# Nanobody design against the phage PhiH1 repressor protein

Target, the phage PhiH1 repressor protein (possibly one domain of it): MTKSDDAILELLSECGIAIPPRAIAFNIQNVSRPTIDRRLPKLERAGLVSRYDDPQGYTEITDRGRAYLAGEVDADDIEDFEE

Starting binder, a nanobody (VHH) of 123 residues: QVQLQESGGGLVQAGGSLRLSCTTSGLTSSIGAISWFRQAPGEEREFVGAIFLKINFPDYADSVKGRFTISRDNAKNTFYLQMNSLKTEDTAVYYCAAARKTISSSPGAYSYWGQGTQVTVSS

A model of the two together, with the target as the first chain:
Amino acid sequence: MTKSDDAILELLSECGIAIPPRAIAFNIQNVSRPTIDRRLPKLERAGLVSRYDDPQGYTEITDRGRAYLAGEVDADDIEDFEE
Amino acid sequence: QVQLQESGGGLVQAGGSLRLSCTTSGLTSSIGAISWFRQAPGEEREFVGAIFLKINFPDYADSVKGRFTISRDNAKNTFYLQMNSLKTEDTAVYYCAAARKTISSSPGAYSYWGQGTQVTVSS
Repeated sequence: MTKSDDAILELLSECGIAIPPRAIAFNIQNVSRPTIDRRLPKLERAGLVSRYDDPQGYTEITDRGRAYLAGEVDADDIEDFEE
Repeated sequence: QVQLQESGGGLVQAGGSLRLSCTTSGLTSSIGAISWFRQAPGEEREFVGAIFLKINFPDYADSVKGRFTISRDNAKNTFYLQMNSLKTEDTAVYYCAAARKTISSSPGAYSYWGQGTQVTVSS
């Protein structure tokens, strides 16, 4: 988990709805679009977000993602999703 | 109860402009987006664009990007679709819809719809 991951999850939690990666990038200062594109698949593998094919790439936070933000899931309990 | 009413449709020449309105009532904090769809005769409803209410961010289908603009007037509980550089291919019934969870290009993902307004673009 990175600082960018936390910022992405916090924005998605506030939105309450799936949004496209460009909306994520527009609304988070100091996180680039390439960083978002690299991190979203990893967050999905960790079960913290759900991504849609239609519209492609639209992303929303999961219940597990909300539990992580609330401190109910330890970052150390999240499986390594880098590979 | 969420209610949506479109207005502003009509006949316009190609290259012209038209502004549609979606007047809303009963929007709750659980409504995350207002979306526009269109349906030409004999075709399925096609996603046109949406505005994400919590972040005030509009998004558009590729076919209309650069020509159409979504905006809102919170004081009037109204959302607008400004359509510029209209083409005959834009002829359709235009609908606004409200989404609680997910914006999808599939009409089946939406629970709240207006009645539609006809836009006809002549050559």

Residues were numbered sequentially along each chain as shown, not by an antibody numbering scheme.

## The site

The binder faced a patch of the repressor built from three parts. Helical residues Leu11, Glu14, Cys15, Arg22, Ala23, Phe26 and Asn27 formed one side. The loop from Gly16 to Pro20 crossed the middle, and Tyr52, Asp54, Pro55, Tyr58 and Glu60 formed the other side. Most of this surface was nonpolar, with charge at Glu14, Arg22, Asp54 and Glu60.

In the starting model, the binder's CDR2 covered the helices and the middle loop. Its Phe52 lay against target Ile19, Pro20 and Tyr58, its Ile55 against Cys15, Ile19 and Asn27, and its Phe57 against Arg22, Ala23 and Phe26. Binder Asp59 formed a salt bridge with target Arg22. CDR3 reached toward Tyr52, Asp54 and Tyr58.

Both the structures and the outcomes below are computer predictions based on modelled interfaces; nothing here has been measured. Each candidate was compared with the parent sequence, meaning the best design up to that point.

## CDR2 along the Arg22 to Phe26 helix

The first candidate carried K54V + F57Y + T102G. It came out ahead in the prediction, and all three edits were carried forward. Val54 rested on target Glu14 and Cys15, where Lys54 had touched only Cys15. Tyr57 kept all of Phe57's neighbors. In CDR3, Thr102 had lain against Tyr52, whereas Gly102 formed a backbone-to-backbone hydrogen bond with Gly16. The pose also shifted, costing Ser105 its bond to Asp54. Uncharged valine probably suits the cysteine better than lysine did, but the three edits cannot be separated.

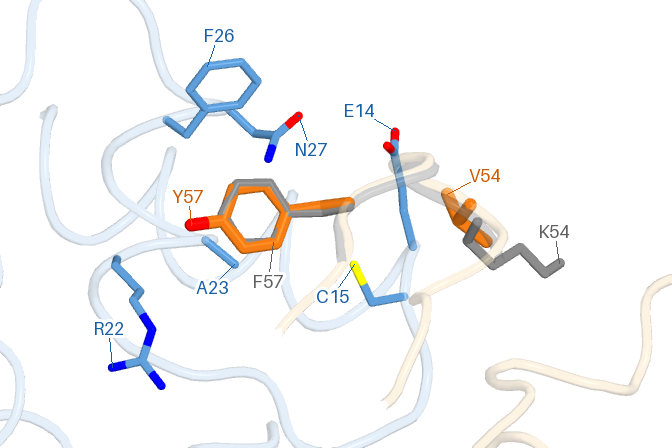
Close-up of F57Y and K54V near target Glu14, Cys15, Arg22, Ala23, Phe26 and Asn27, with the old side chains gray, the new ones orange and the target blue. Dashes in these pictures mark polar contacts in a single prediction; a bond that most other predictions lack is treated as absent in the text.

The next candidate was Y57K + S105D, and it was predicted to be highly damaging. Tyr57 had been lying against Arg22, Ala23 and Phe26, while the backbone of Ser105 bonded to Tyr52. The model reached no reliable pose for the pair, so no new contacts can be read. Lysine would place a positive charge near Arg22, a likely source of repulsion, though S105D may have contributed.

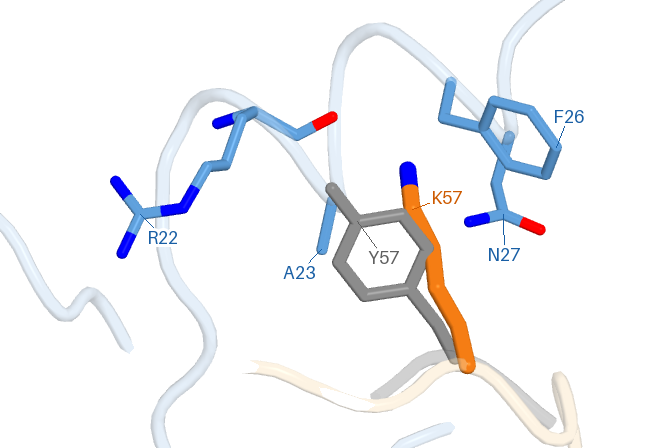
Close-up of Y57K, laid onto the earlier design's pose, near target Arg22, Ala23, Phe26 and Asn27.

Y57V + P107I followed, with predicted affinity decreasing sharply. Besides the contacts of Tyr57, this candidate altered Pro107, a CDR3 residue resting on target Tyr52, Pro55 and Tyr58. Again the modelled pose could not be trusted. Valine is nonpolar but much smaller than tyrosine and has no ring, so it probably covers less of the helix. The share owed to P107I is unknown.

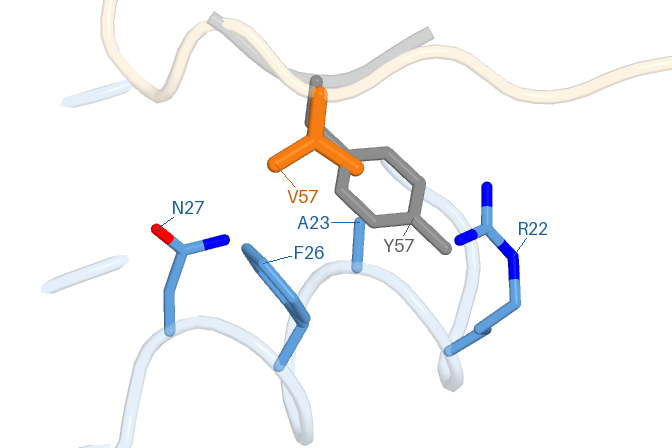
Close-up of Y57V near target Arg22, Ala23, Phe26 and Asn27.

D59E + R100F + K101R came next and fell far behind in the prediction. In the parent sequence, Asp59 touched Pro20, bonded to Tyr58 and held its salt bridge with Arg22. Lys101 lay on Gly16, and Arg100 only grazed Ile17. Glutamate keeps the negative charge but is longer, so it may not fit the same space. With three edits and no dependable pose, that remains a guess.

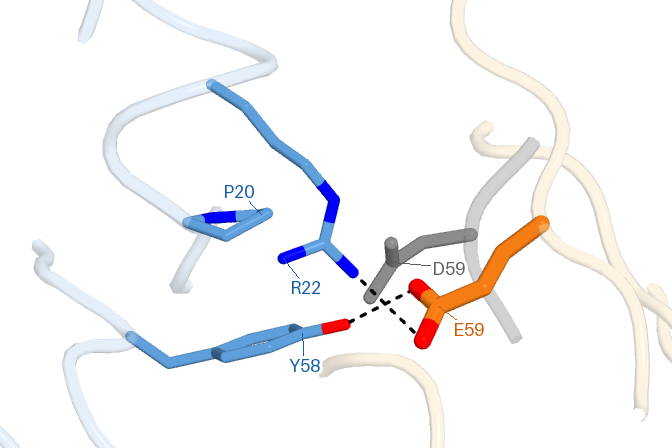
Close-up of D59E near target Pro20, Arg22 and Tyr58.

The candidate F52Y + D59Y was likewise predicted to be strongly damaging. Phe52 had been sitting on Ile17, Ile19, Pro20 and Tyr58, a largely nonpolar group, and Asp59 had been paired with Arg22. Tyrosine at 59 removes the negative charge that Arg22 was matched with, which is the simplest explanation. No settled pose was available to test it, or to separate the effect of F52Y.

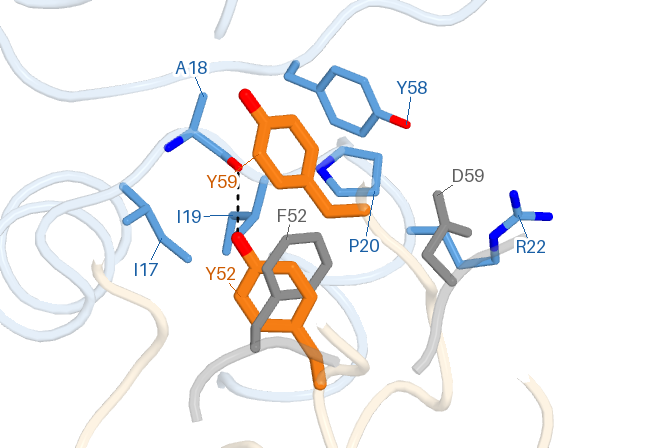
Close-up of F52Y and D59Y near target Ile17, Ala18, Ile19, Pro20, Arg22 and Tyr58.

## CDR3 beside Tyr52 and Glu60

S105G + S106G altered two neighboring CDR3 residues. Predicted affinity increased, and both glycines joined the parent sequence. The two serines had each used their backbone to bond with target Tyr52. Afterward, the backbone of Gly105 bonded to Glu60, and that of Gly106 to both Tyr52 and Glu60. Since these bonds never relied on the serine side chains, glycine's extra flexibility may have helped the loop settle. The edits were not tested apart.

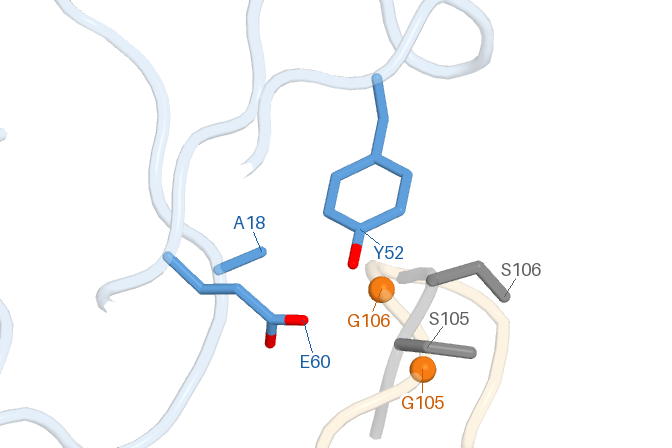
Close-up of S106G and S105G near target Ala18, Tyr52 and Glu60.

With I103V + G105L, the prediction came out level with the parent sequence, which stayed unchanged. Ile103 had made only slight contact with Gly16 and Glu60, and Val103 made none that lasted. Leu105 merely brushed Glu60, losing the backbone bond Gly105 had made there. Pro107 also lost its contacts with Pro55 and Tyr58. The contacts alone would suggest a loss, so they do not explain the even result.

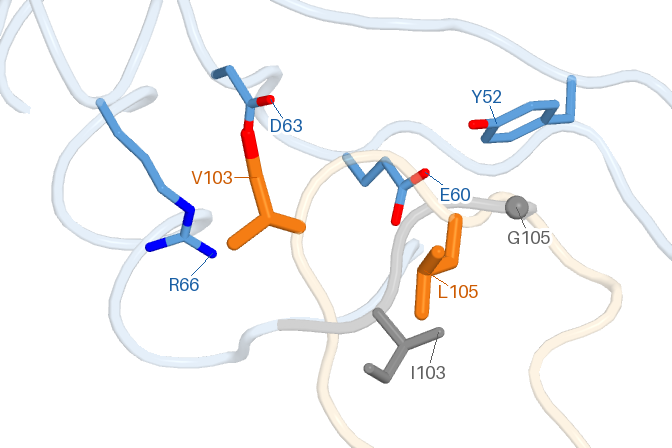
Close-up of G105L and I103V near target Tyr52, Glu60, Asp63 and Arg66.

## CDR2 between the helix and the Ile17 to Pro20 loop

Y57G + G102L was the next candidate, and it came out far behind. This time the pose was readable. Gly57 only skimmed Arg22, Ala23 and Phe26, while Leu102 preserved the backbone bond to Gly16. Nearby, Ile55 gained contact with Ile19, and Asn56 gained contact with Phe26 and a backbone bond to Asn27. Those gains did not make up the difference. Losing the tyrosine side chain is the likeliest cause, though G102L was also present.

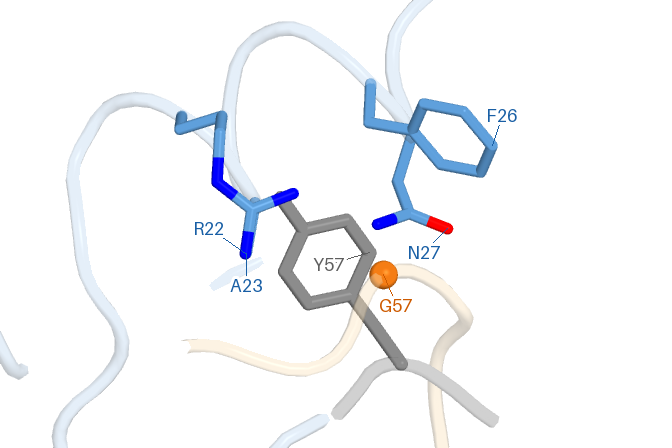
Close-up of Y57G near target Arg22, Ala23, Phe26 and Asn27.

F52Y + I103S returned to the middle loop and was predicted to be severely damaging. Phe52 was still resting on Ile17, Ile19, Pro20 and Tyr58, and Ile103 was making its slight contacts. Tyrosine is close to phenylalanine in size but adds a polar hydroxyl, which may be unwelcome among the isoleucines. No credible pose emerged to confirm this, and I103S cannot be excluded.

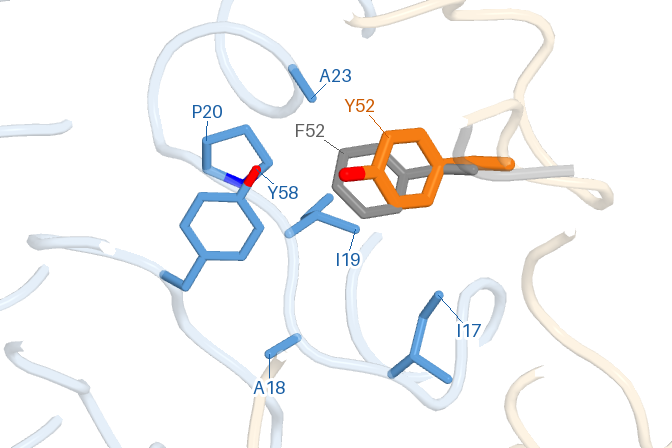
Close-up of F52Y near target Ile17, Ala18, Ile19, Pro20, Ala23 and Tyr58.

In D59N + P107A, predicted affinity dropped by a large margin. Asparagine is nearly the same size as aspartate but has no charge, so it cannot form the salt bridge with Arg22. Alanine, in turn, offers less surface than Pro107 had given Tyr52, Pro55 and Tyr58. Either change could matter; the model gave no firm pose from which to choose.

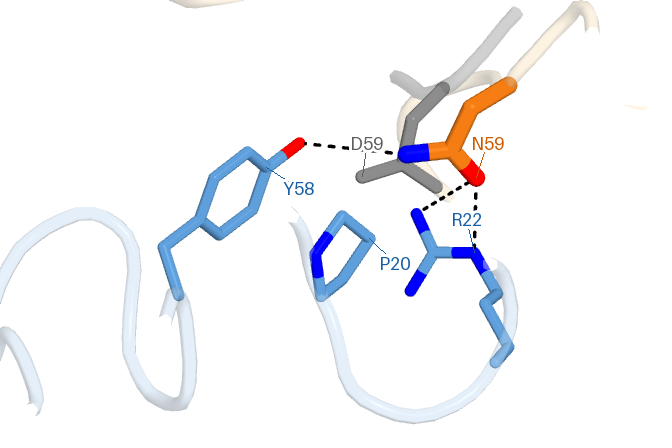
Close-up of D59N near target Pro20, Arg22 and Tyr58.

F52I + S104Y came out behind, by a plain rather than a large margin. Ile52 stayed on Ile17 and Ile19 but lost Pro20 and Tyr58. Tyr104, replacing a serine that had only skimmed Glu60, lay against Glu60 and Arg66 and hydrogen-bonded to Arg66. The new CDR3 contacts therefore did not bring a net gain. Isoleucine's smaller, non-aromatic side chain probably covers less of the site than phenylalanine.

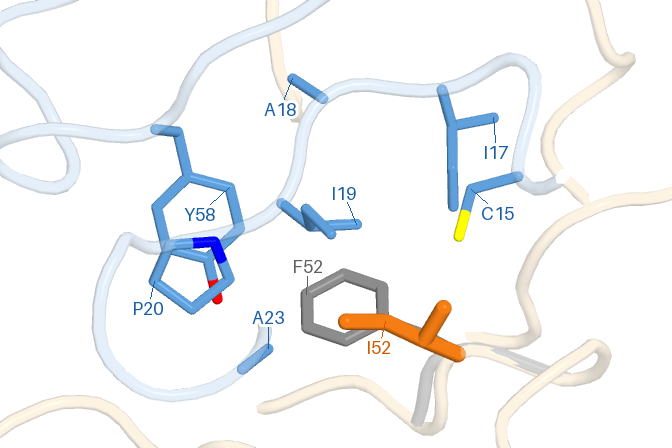
Close-up of F52I near target Cys15, Ile17, Ala18, Ile19, Pro20, Ala23 and Tyr58.

## From CDR1 to the Cys15 side of the helix

G32D + S104R brought in CDR1, and the pair was predicted to be heavily damaging. Gly32 had been just touching Cys15 and Ile17, and Ser104 had been just touching Glu60. Arginine might have been expected to suit Glu60, so simple charge matching does not account for the result. Aspartate's charge beside Cys15 and Ile17 is a possible cause, but there was no trustworthy pose to check.

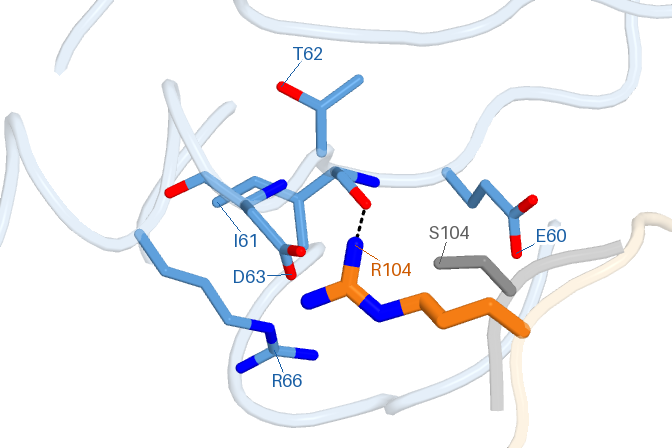
Close-up of S104R near target Glu60, Ile61, Thr62, Asp63 and Arg66.

The candidate Y57H + I103Q + G105N fell plainly behind in the prediction. His57 still rested on Ala23 and Phe26 but no longer on Arg22. Gln103 kept only a faint contact with Gly16, and Asn105 grazed Tyr52 and Glu60 without the backbone bond Gly105 had made. Histidine has a smaller, more polar ring than tyrosine, which may weaken its hold here. The other two edits blur that reading.

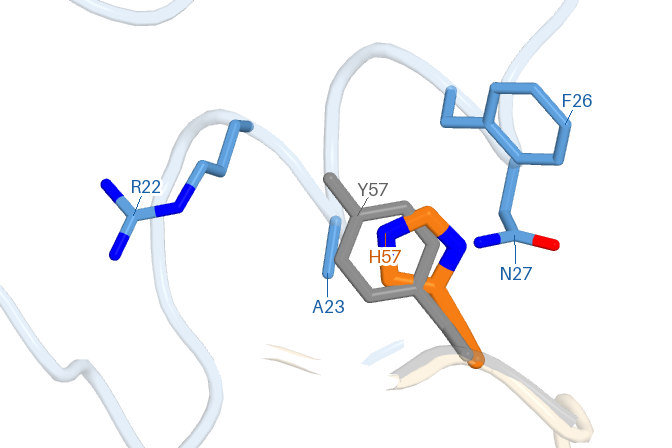
Close-up of Y57H near target Arg22, Ala23, Phe26 and Asn27.

I55V + D59Y was predicted to be greatly damaging. Ile55 had been lying against Cys15 and Asn27, and valine is a slightly smaller side chain of the same nonpolar kind. The loss of aspartate's charge opposite Arg22 looks like the more serious change. Without a dependable pose, the two effects could not be told apart.

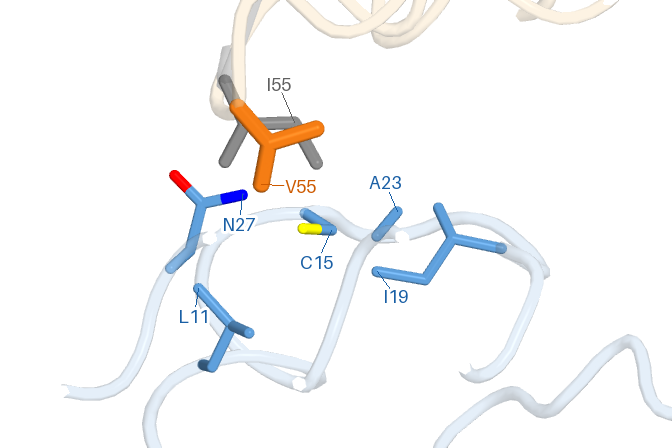
Close-up of I55V near target Leu11, Cys15, Ile19, Ala23 and Asn27.

## CDR3 near Pro55, and back to Gly16

S104V + P107T was predicted to be tolerated, with no real change in either direction, and it was not carried forward. Val104 lightly touched Tyr52 and Glu60. Thr107 gave up Pro107's contacts with Tyr52, Pro55 and Tyr58 but lay against Asp54 and hydrogen-bonded to it. Binder Phe47, Asp59 and Tyr60 all gained contacts with target Gln56. Against that, Phe52 lost Ile17 and Gly106 lost its bond to Tyr52. Gains and losses may simply have balanced.

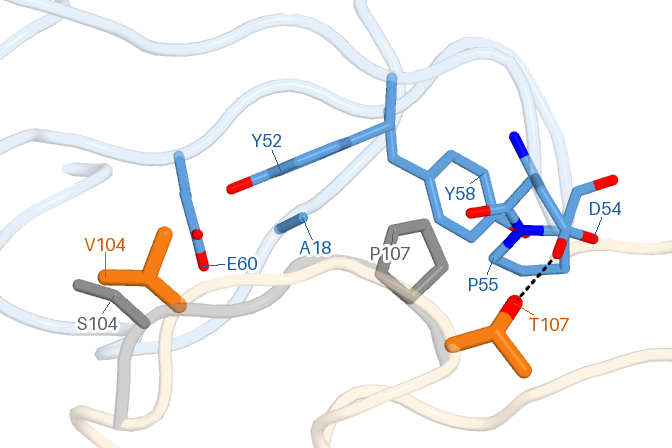
Close-up of P107T and S104V near target Ala18, Tyr52, Asp54, Pro55, Tyr58 and Glu60.

I55Y + Y57W changed two CDR2 residues facing the helix, and the candidate came out far behind. It replaced Ile55, seated on Cys15 and Asn27, and Tyr57, seated on Arg22, Ala23 and Phe26. Both new side chains are larger, so crowding is a reasonable suspicion. The model did not converge on a pose that could show it, and tryptophan was not tested without I55Y.

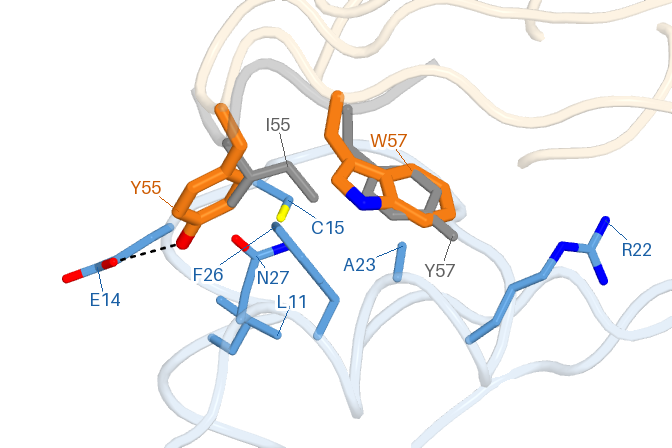
Close-up of I55Y and Y57W near target Leu11, Glu14, Cys15, Arg22, Ala23, Phe26 and Asn27.

For D59N + K101L, predicted affinity decreased greatly. Asparagine again removed the charge facing Arg22, while leucine replaced the Lys101 that lay on Gly16. The missing charge is the more obvious problem. Still, K101L was never isolated, and no clear pose was obtained.

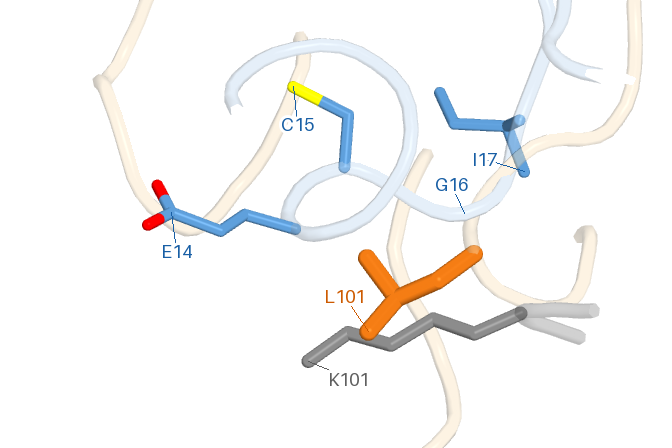
Close-up of K101L, laid onto the earlier design's pose, near target Glu14, Cys15, Gly16 and Ile17.

G105L + P107D came out ahead in the prediction, and both edits entered the parent sequence. Leu105 lay against Ala18 and Tyr52 while its backbone kept the bond to Glu60. Asp107 made no lasting contact, so Pro107's contacts were given up, but framework Phe47 gained Tyr58. Leucine's nonpolar side chain probably suits Ala18 and Tyr52. G105L had made no such contacts alongside I103V, so its value seems to depend on its surroundings.

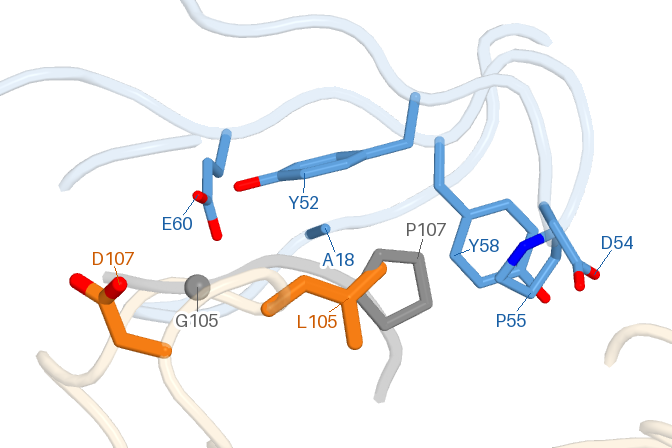
Close-up of G105L and P107D near target Ala18, Tyr52, Asp54, Pro55, Tyr58 and Glu60.

## The complete interface

This last parent sequence was the best design overall, predicted to be far ahead of the starting binder, with a confidently modelled interface. It combined K54V, F57Y, T102G, S105L, S106G and P107D.

Best design: QVQLQESGGGLVQAGGSLRLSCTTSGLTSSIGAISWFRQAPGEEREFVGAIFLVINYPDYADSVKGRFTISRDNAKNTFYLQMNSLKTEDTAVYYCAAARKGISLGDGAYSYWGQGTQVTVSS

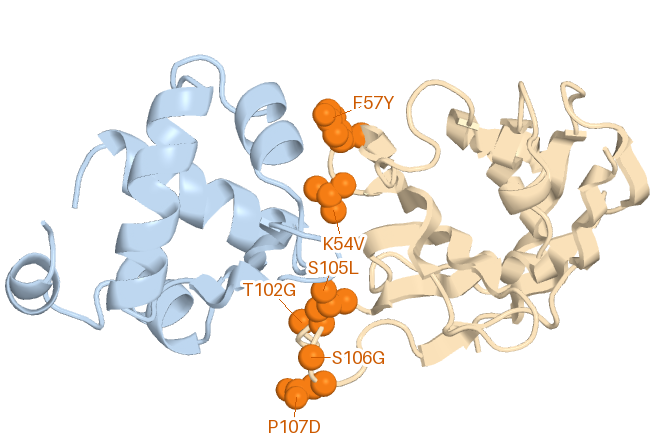
The whole complex, with the target pale blue, the binder pale orange and the side chains that differ from the start shown as orange spheres.

## What this target wants from a binder

The predictions favor a CDR2 that supplies most of the side-chain contacts. Position 52 wants phenylalanine against Ile17, Ile19, Pro20 and Tyr58; candidates with tyrosine or isoleucine there came out behind. Position 57 wants a tyrosine, or possibly the original phenylalanine, over Ala23 and Phe26. Lysine, valine, glycine, histidine and tryptophan all appeared in losing candidates, though always with other edits.

Position 59 wants aspartate facing Arg22. Every candidate with glutamate, asparagine or tyrosine there fell far behind, which suggests that both charge and size matter. Isoleucine is the safest choice at 55, and valine at 54 belonged to an improved set, but neither position was tested alone.

CDR3 appears to work largely through its backbone. Glycine at 102 and 106 accompanied gains, and leucine at 105 looked useful when paired with P107D. Position 107 seems more adaptable: threonine and aspartate appeared in candidates that held level or gained, while isoleucine and alanine appeared in losing ones. Lys101 is best kept, since its replacements were tested only alongside edits to Asp59.

The things to avoid are removing the negative charge opposite Arg22, adding a positive one beside it, and shrinking the aromatic side chains at 52 and 57. Because every candidate combined edits, these remain predicted preferences, and single-edit comparisons would be the natural next check.